The antibody in this series covered a chemically mixed patch on a thiol-disulfide isomerase/thioredoxin: a loop carrying a phenylalanine, with acidic residues on one flank and arginines on the other. All structures and binding effects described here came from computational prediction, and none was measured.

Target: MRQQPDGTGGARLDPTALGIGALGRRATLVQFSSAFCQPCRATRRILHEVSAMVAGVGHAEIDAEEHLGLVRELDIVRTPAVLVLDAAGREVGRAYGQPRTADVIAALGAAVAEGEEGEEGDPADGGGGAARAASPDSAPPPRD

Starting antibody Fv: VH: QITLKESGPTLVKPTQTLTLTCTVSGFSLTSAKVHWIRQPPGKALEWLGVIFGEGGTRYNAAFMSRLTITKDNSKNQVVLTMNNMDPVDTATYYCARTAKLILWFDYWGQGTLVTVSS VL: DIQMTQSPSSLSASVGDRVTITCKASQDIDIEVAWYQQKPGKAPKLLIYDASTRHTGVPDRFSGSGYGTDFTFTISSLQPEDIATYFCQQYLNSPLTFGQGTKLEIK

Predicted structure:
């Protein structure tokens, strides 16, 4: 998974604009998909499994064909697209096409490190950071 | 409760244009996709096409040249238009929905039989 | 186009019987198959998706299995209300395609 040049660095992506209830506590995998897209369905499985294995990581899936404004704003050029957000919602990585599991895990490692460095003036050791663990409100289900 | 219902003419003459309306209730046309599917007598169902929540469409290539799907979100209506009807187009026509990003149909209309004959 | 070949075309069974219907895909479709029930004069109803996942509210006697090209739909103990036509649908590729249906009757 290739790290994107920082075109949106420092700016946070709003969970409401993404159509999700909350970001993952440590990182969020945001997937842009279309309905007639087999690699999108394979990507959903990979990201769901990775997010289940790594504590505090959310997975949200956005229907690109139903969110054309967001697609243009974020310059999503094809599906599947996978964006990696840190705990603050900053995009720290992006890839197109079905990712390899190892590349997703590596990108998450970087995102968790950046989120912890970019602490938002709130000491994480106080326990307040755990409040971000809510499930994402994203595209309907169901893989598997 | 989610429902879909097809309405329109039941008899069409060859070469005429068919117009069918799918009226939906219990969900917004901006948040789900509506498909048209038909079943010729004694044959398998045939998928015709889909309209997305934001108004884009995709059609089965076999019907693409004579098929248009439109909608009016405020009236909860999806409209199928099929030009140049032929007796082989005699079928029961269904509208059905898929939720976002899925391609199995969680709700179907009851269907309407359209006969194409002189 | 992916063809779905369903068998049998019709089936008679007694209440309490185990009923099995098959679909064969013309190419590998992984698990991307759904099964529907259509009772006479009524709308089709989704029973199974992703080969084996029951849709919400579907009784446990309905099940599905399979992977690749060969898929099976089973009613473990047939009930009188299960009189219907059953059909499969693939959703790996456009156009979406369907089996021709199996008409199930009670002896």
């Amino acid at each position: 998974m290739r790290q994107q040049p920082d075109g949106t660095g420092g700016a946070r992506l709003d969970p409401t604009a993404l159509g999700i209830g909350a970001l993952g506590r440590r990182a969020t995998l945001v997937q842009f998909s279309s309905a007639f897209c087999q690699p999108c369905r394979a990507t959903r499985r990979i990201l769901h499994e990775v997010s289940a294995m790594v504590a505090g990581v959310g997975h949200a899936e956005i229907d690109a064909e139903e969110h054309l404004g967001l697609v243009r704003e974020l310059d999503i050029v094809r599906t599947p697209a996978v964006l990696v957000l840190d705990a603050a919602g900053r995009e720290v990585g992006r890839a197109y096409g079905q990712p390899r599991t190892a590349d997703v895990i590596a990108a998450l490692g970087a995102a968790v490190a950046e989120g912890e460095e970019g602490e938002e003036g709130d000491p994480a050791d106080g326990g307040g950071g755990a409040a971000r663990a809510a499930s994402p409100d994203s595209a309907p289900p169901p893989r598997d | 409760q989610i429902t879909l219902k097809e309405s329109g003419p039941t008899l069409v003459k060859p070469t005429q244009t068919l117009t069918l309306t799918c009226t939906v209730s219990g969900f917004s046309l901006t948040s789900a996709k509506v498909h048209w599917i038909r079943q010729p007598p004694g044959k398998a169902l045939e998928w015709l096409g889909v309209i997305f929540g934001e108004g884009g469409t995709r059609y089965n290539a076999a019907f693409m040249s004579r098929l248009t799907i439109t909608k009016d979100n405020s009236k909860n209506q999806v409209v199928l238009t099929m030009n140049n009807m032929d007796p082989v187009d005699t079928a029961t026509y269904y509208c059905a929905r898929t939720a976002k990003l899925i391609l199995w149909f969680d709700y179907w209309g009851q269907g309407t039989l359209v006969t194409v004959s002189s | 186009d992916i063809q779905m070949t369903q068998s049998p075309s019709s089936l008679s069974a007694s209440v309490g019987d185990r009923v099995t219907i098959t679909c064969k895909a013309s190419q590998d479709i992984d698990i991307e198959v759904a099964w529907y029930q259509q009772k006479p004069g009524k709308a089709p109803k989704l029973l199974i998706y992703d080969a084996s996942t029951r849709h919400t509210g579907v009784p446990d006697r309905f099940s599905g299995s399979g992977y690749g090209t060969d898929f099976t739909f089973t009613i473990s103990s047939l009930q009188p209300e299960d009189i219907a036509t059953y059909f499969c649908q693939q959703y790996l590729n456009s156009p979406l395609t369907f089996g021709q249906g199996t008409k199930l009757e009670i002896k």

Numbering runs sequentially along each chain. Antibody residues are marked heavy or light, and the rest belong to the target. Each mutant was built on the current lead and compared with it.

The first mutant was heavy T30→R/F52→R/R58→A. Heavy T30 had grazed E66, heavy F52 had rested against F36 and E65, and heavy R58 had also leaned on F36. The combination was predicted to be harmful, so the starting design stayed the lead. The mutant could not be placed reliably on the target, though disturbing two neighbors of F36 was a plausible cause.

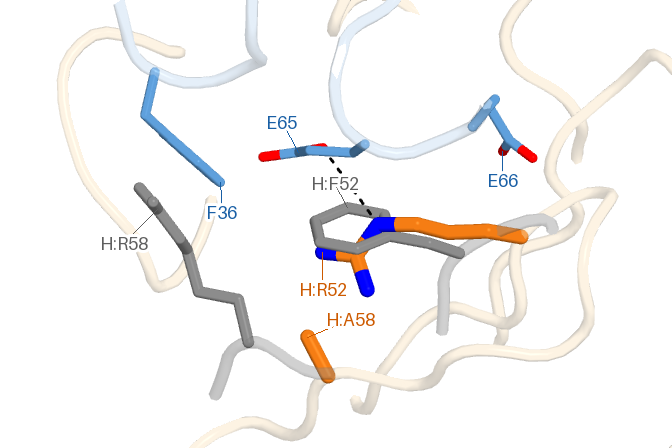
Heavy F52→R/R58→A near F36, E65 and E66, with old side chains in gray, new ones in orange and target residues in blue. These views use one predicted model apiece and draw its polar contacts as dashes; the text goes by what most predictions agree on, which may be fewer bonds.

Heavy I102→D changed a CDR-H3 residue that had no lasting contact with the target. It was predicted to boost binding and became the current lead. The aspartate found no steady partner either, so the contacts left the gain unexplained.

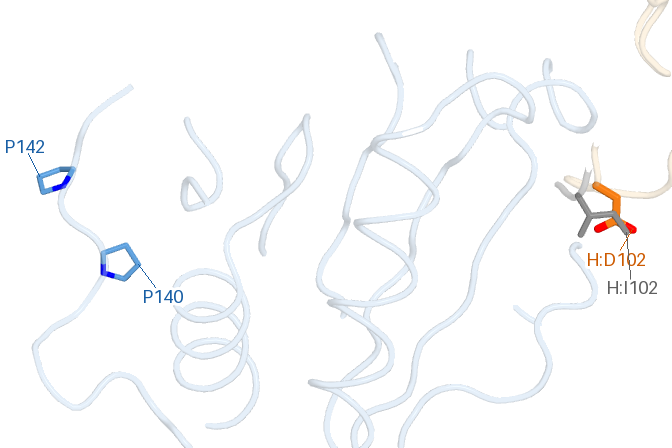
Heavy I102→D, shown with target P140 and P142.

Light E32→R reversed the charge of a CDR-L1 glutamate that had lain against R41 and formed a salt bridge with it. The modelled interaction got much weaker, and the mutation was dropped. No trustworthy pose emerged, but an attraction to R41 had probably become a repulsion.

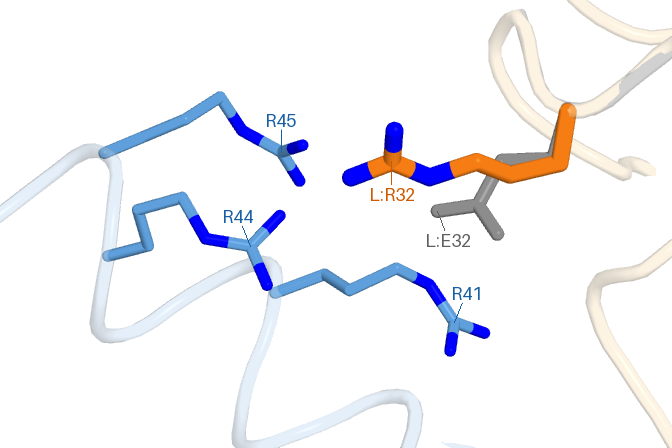
Light E32→R laid onto the earlier design's pose, with target R41, R44 and R45.

Next came heavy E54→A/light L92→S. The glutamate, in CDR-H2, had touched E66 and L68, while the leucine, in CDR-L3, had touched Q38 and made a backbone hydrogen bond to R41. The pair was expected to help, and both were kept. Heavy A54 met E66 through packing and a backbone hydrogen bond, and light S92 hydrogen-bonded to Q38 while retaining the bond to R41. Less negative charge beside E66, a polar partner for Q38, or both could have been responsible.

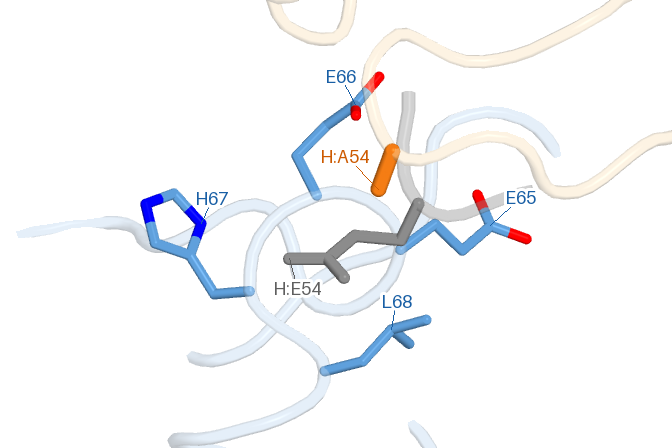
Heavy E54→A beside target E65, E66, H67 and L68.

Light P95→S replaced a CDR-L3 proline with no regular target contact. The swap was predicted to be neutral and was not adopted. Serine did not engage the target either, which probably explained the indifference.

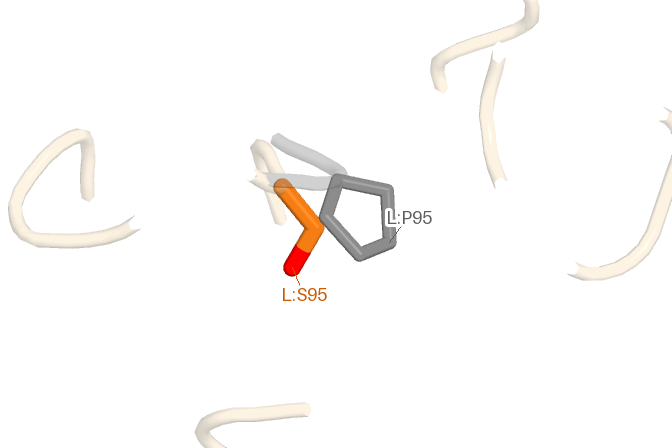
Light P95→S, with no target residue close enough to draw.

Heavy R58→E put an acid where the CDR-H2 arginine had leaned on F36. This was predicted to diminish binding, leaving the lead unchanged. Glutamate still reached F36, but the pose shifted and heavy L101 lost touch with A35. Simply contacting the ring was apparently not enough.

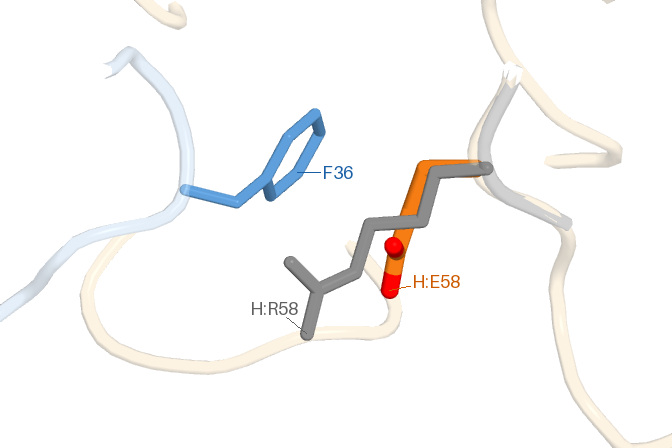
Heavy R58→E near target F36, with the old binder laid onto the new pose.

Heavy K33→R/F52→Y made two conservative swaps. The CDR-H1 lysine had formed salt bridges with D63 and E66, and the phenylalanine had touched F36 and E65. Together they were expected to hurt and were set aside. Heavy R33 added a salt bridge to E65 and heavy Y52 hydrogen-bonded to it, but the antibody moved, and heavy positions 50 and 52 both lost F36. The extra polar contacts may not have repaid that loss.

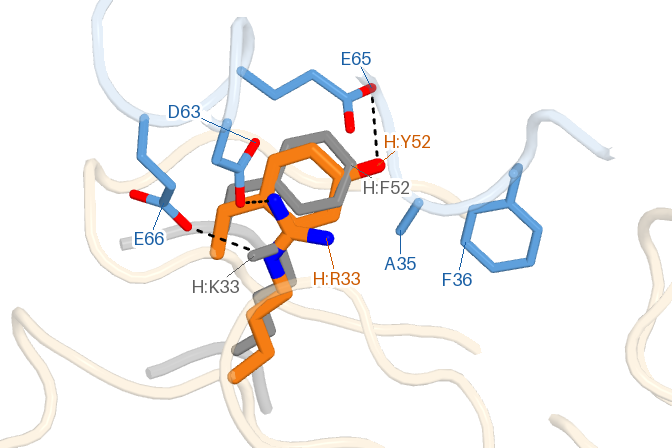
Heavy K33→R/F52→Y among target F36, D63, E65 and E66.

Heavy R58→S exchanged the long side chain beside F36 for a short polar one. The modelled interaction got weaker, so the arginine stayed. Serine only brushed F36, and again the pose shifted and heavy L101 parted from A35. Taken with the glutamate result, this suggested that arginine's reach and charge helped position the antibody.

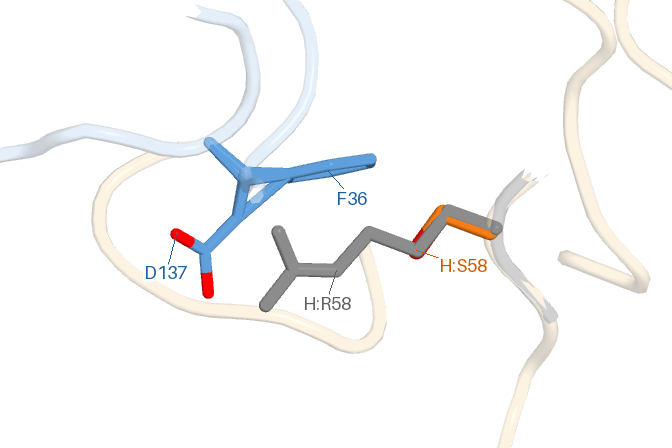
Heavy R58→S with target F36 and D137, the old binder laid onto the new pose.

Heavy F52→H/heavy R58→M/light S94→T altered three residues that touched F36, the first of which also touched E65. The trio was predicted to be deleterious and was discarded. All three replacements still met F36, and the histidine added a hydrogen bond to E65, so the contacts offered no clear reason.

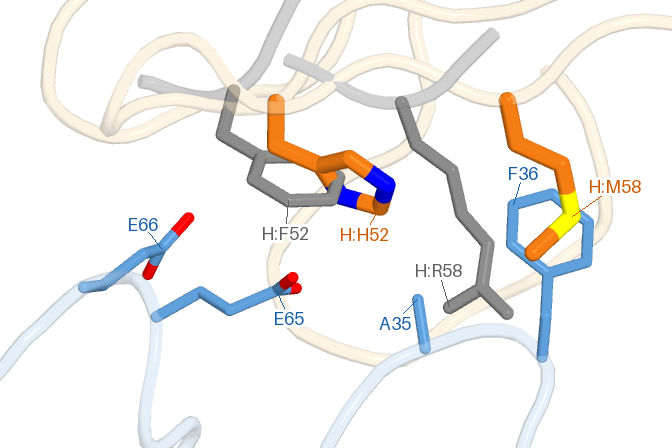
Heavy F52→H/R58→M beside target A35, F36, E65 and E66.

Heavy K33→R/R58→W changed both the lysine that bridged D63 and E66 and the arginine against F36. This mutant was predicted to diminish binding sharply, and the lead held. Heavy R33 paired with D63, E65 and E66, and the tryptophan lay on F36, but heavy F52 lost F36 and heavy L101 lost A35. The bulkier side chains may have crowded their neighbors out of place.

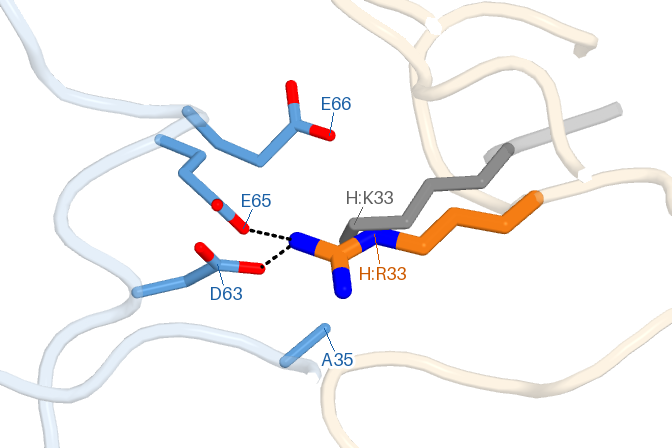
Heavy K33→R with target A35, D63, E65 and E66.

Heavy K33→G/R58→L put smaller residues at those same contacts with the acidic patch and F36. The pair was predicted to be harmful and was not kept. Leucine still touched F36, but glycine made no stable contact. In the shifted pose, CDR-H2 lost contacts with F36, E65 and E66 and picked up A35, while the light chain gained contacts with R45. Losing the lysine's salt bridges may have loosened the acidic side of the interface.

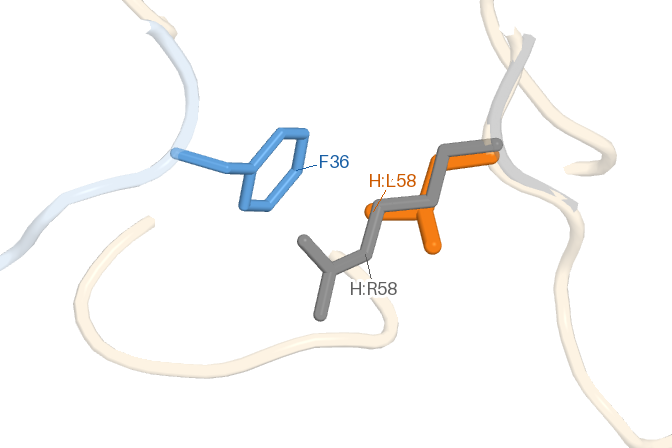
Heavy R58→L near target F36, with the old binder laid onto the new pose.

Heavy R58→A/L103→N replaced the arginine beside F36 and a CDR-H3 leucine that had covered A35 and F36. It was expected to hurt badly and went no further. There was no dependable pose to inspect, but stripping nonpolar surface from around F36 was a likely cause.

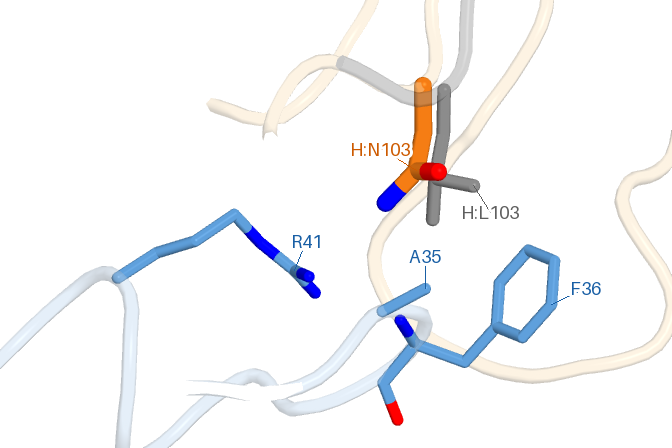
Heavy L103→N with target A35, F36 and R41.

Heavy F52→Y/light N93→Y introduced two tyrosines, where phenylalanine had met F36 and E65 and asparagine had skimmed Q38. The modelled interaction got stronger, making this the current lead. Heavy Y52 gave up F36, hydrogen-bonded to E65 and lay against E65 and E66, while light Y93 settled on Q38. Either could have helped. Because heavy Y52 had also appeared in a losing mutant, its accompanying mutations seemed to matter.

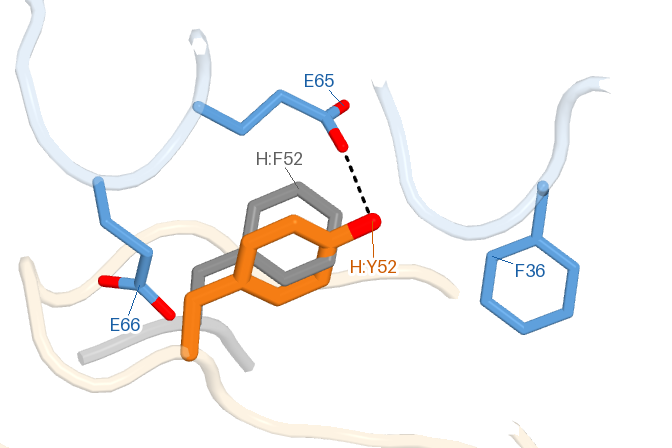
Heavy F52→Y beside target F36, E65 and E66.

Heavy L101→I/light Y93→S/light L96→V followed. Heavy L101 had nestled among S33, S34, A35, E61 and D63, light Y93 had touched Q38, and light L96 had touched F36. The set was predicted to be beneficial and was carried forward. Isoleucine kept all those partners except A35, serine grazed F36, and valine stayed against it. The pose shifted, trading the backbone hydrogen bonds of light Y91 and S92 to R41 for salt bridges from heavy D102 to R41 and heavy R58 to E65. Better charge pairing may have driven the gain, though no single mutation could be credited.

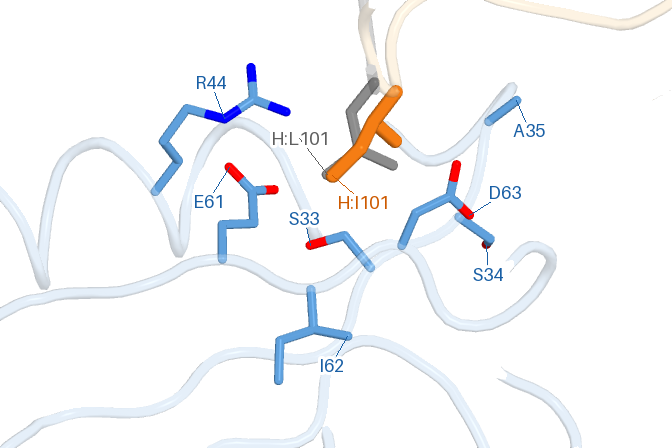
Heavy L101→I among target S33, S34, A35, E61 and D63.

Heavy I101→L/light S93→N restored two starting residues. The isoleucine had sat against S33, S34, E61 and D63, and the serine had just reached F36. The reversal was predicted to be strongly deleterious and was rejected. Leucine regained A35, and asparagine brushed Q38 and R41. As the pose moved, the backbone bonds to R41 returned, but heavy D102 lost salt bridges to R41 and R44, and light D28 lost its backbone bond to Q38. The arrangement with those salt bridges appeared to be the more favorable one.

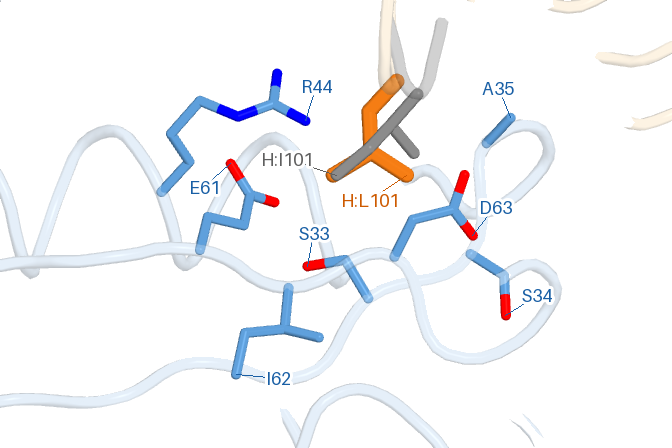
Heavy I101→L among target S33, S34, A35, R44, E61 and D63.

The best design overall carried heavy F52→Y/E54→A/L101→I/I102→D and light L92→S/N93→S/L96→V. It was predicted to bind far better than the start, with a confidently modelled interface.

Final antibody Fv: VH: QITLKESGPTLVKPTQTLTLTCTVSGFSLTSAKVHWIRQPPGKALEWLGVIYGAGGTRYNAAFMSRLTITKDNSKNQVVLTMNNMDPVDTATYYCARTAKIDLWFDYWGQGTLVTVSS VL: DIQMTQSPSSLSASVGDRVTITCKASQDIDIEVAWYQQKPGKAPKLLIYDASTRHTGVPDRFSGSGYGTDFTFTISSLQPEDIATYFCQQYSSSPVTFGQGTKLEIK

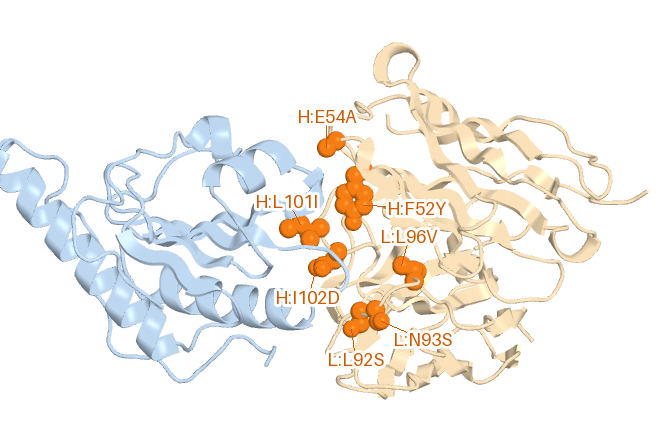
The final complex, with the target in pale blue, the antibody in pale orange and side chains that differ from the start as orange spheres.

The predictions favored a binder that matched each part of this surface. Around F36, that meant nonpolar contact from heavy L103 and light V96, alongside light S94 and the long arginine at heavy 58. Every mutant that replaced that arginine fared worse. Nearby, a branched hydrophobic residue at heavy 101, isoleucine in the best design, lay against S33, S34, E61 and D63.

At the acidic patch of D63, E65 and E66, the favored combination was lysine at heavy 33, a hydrogen-bonding tyrosine at heavy 52 and a small neutral residue at heavy 54. The basic patch of R41, R44 and R45 was met by acids at heavy 102 and light 30, 32 and 50, while a small polar residue at light 92 served Q38. Several of these choices were tested only in combination, and some were never varied.

The models argued against a positive charge at light 32, against thinning the cover around F36, and against assuming that an extra salt bridge or hydrogen bond would pay off regardless of the packing around it.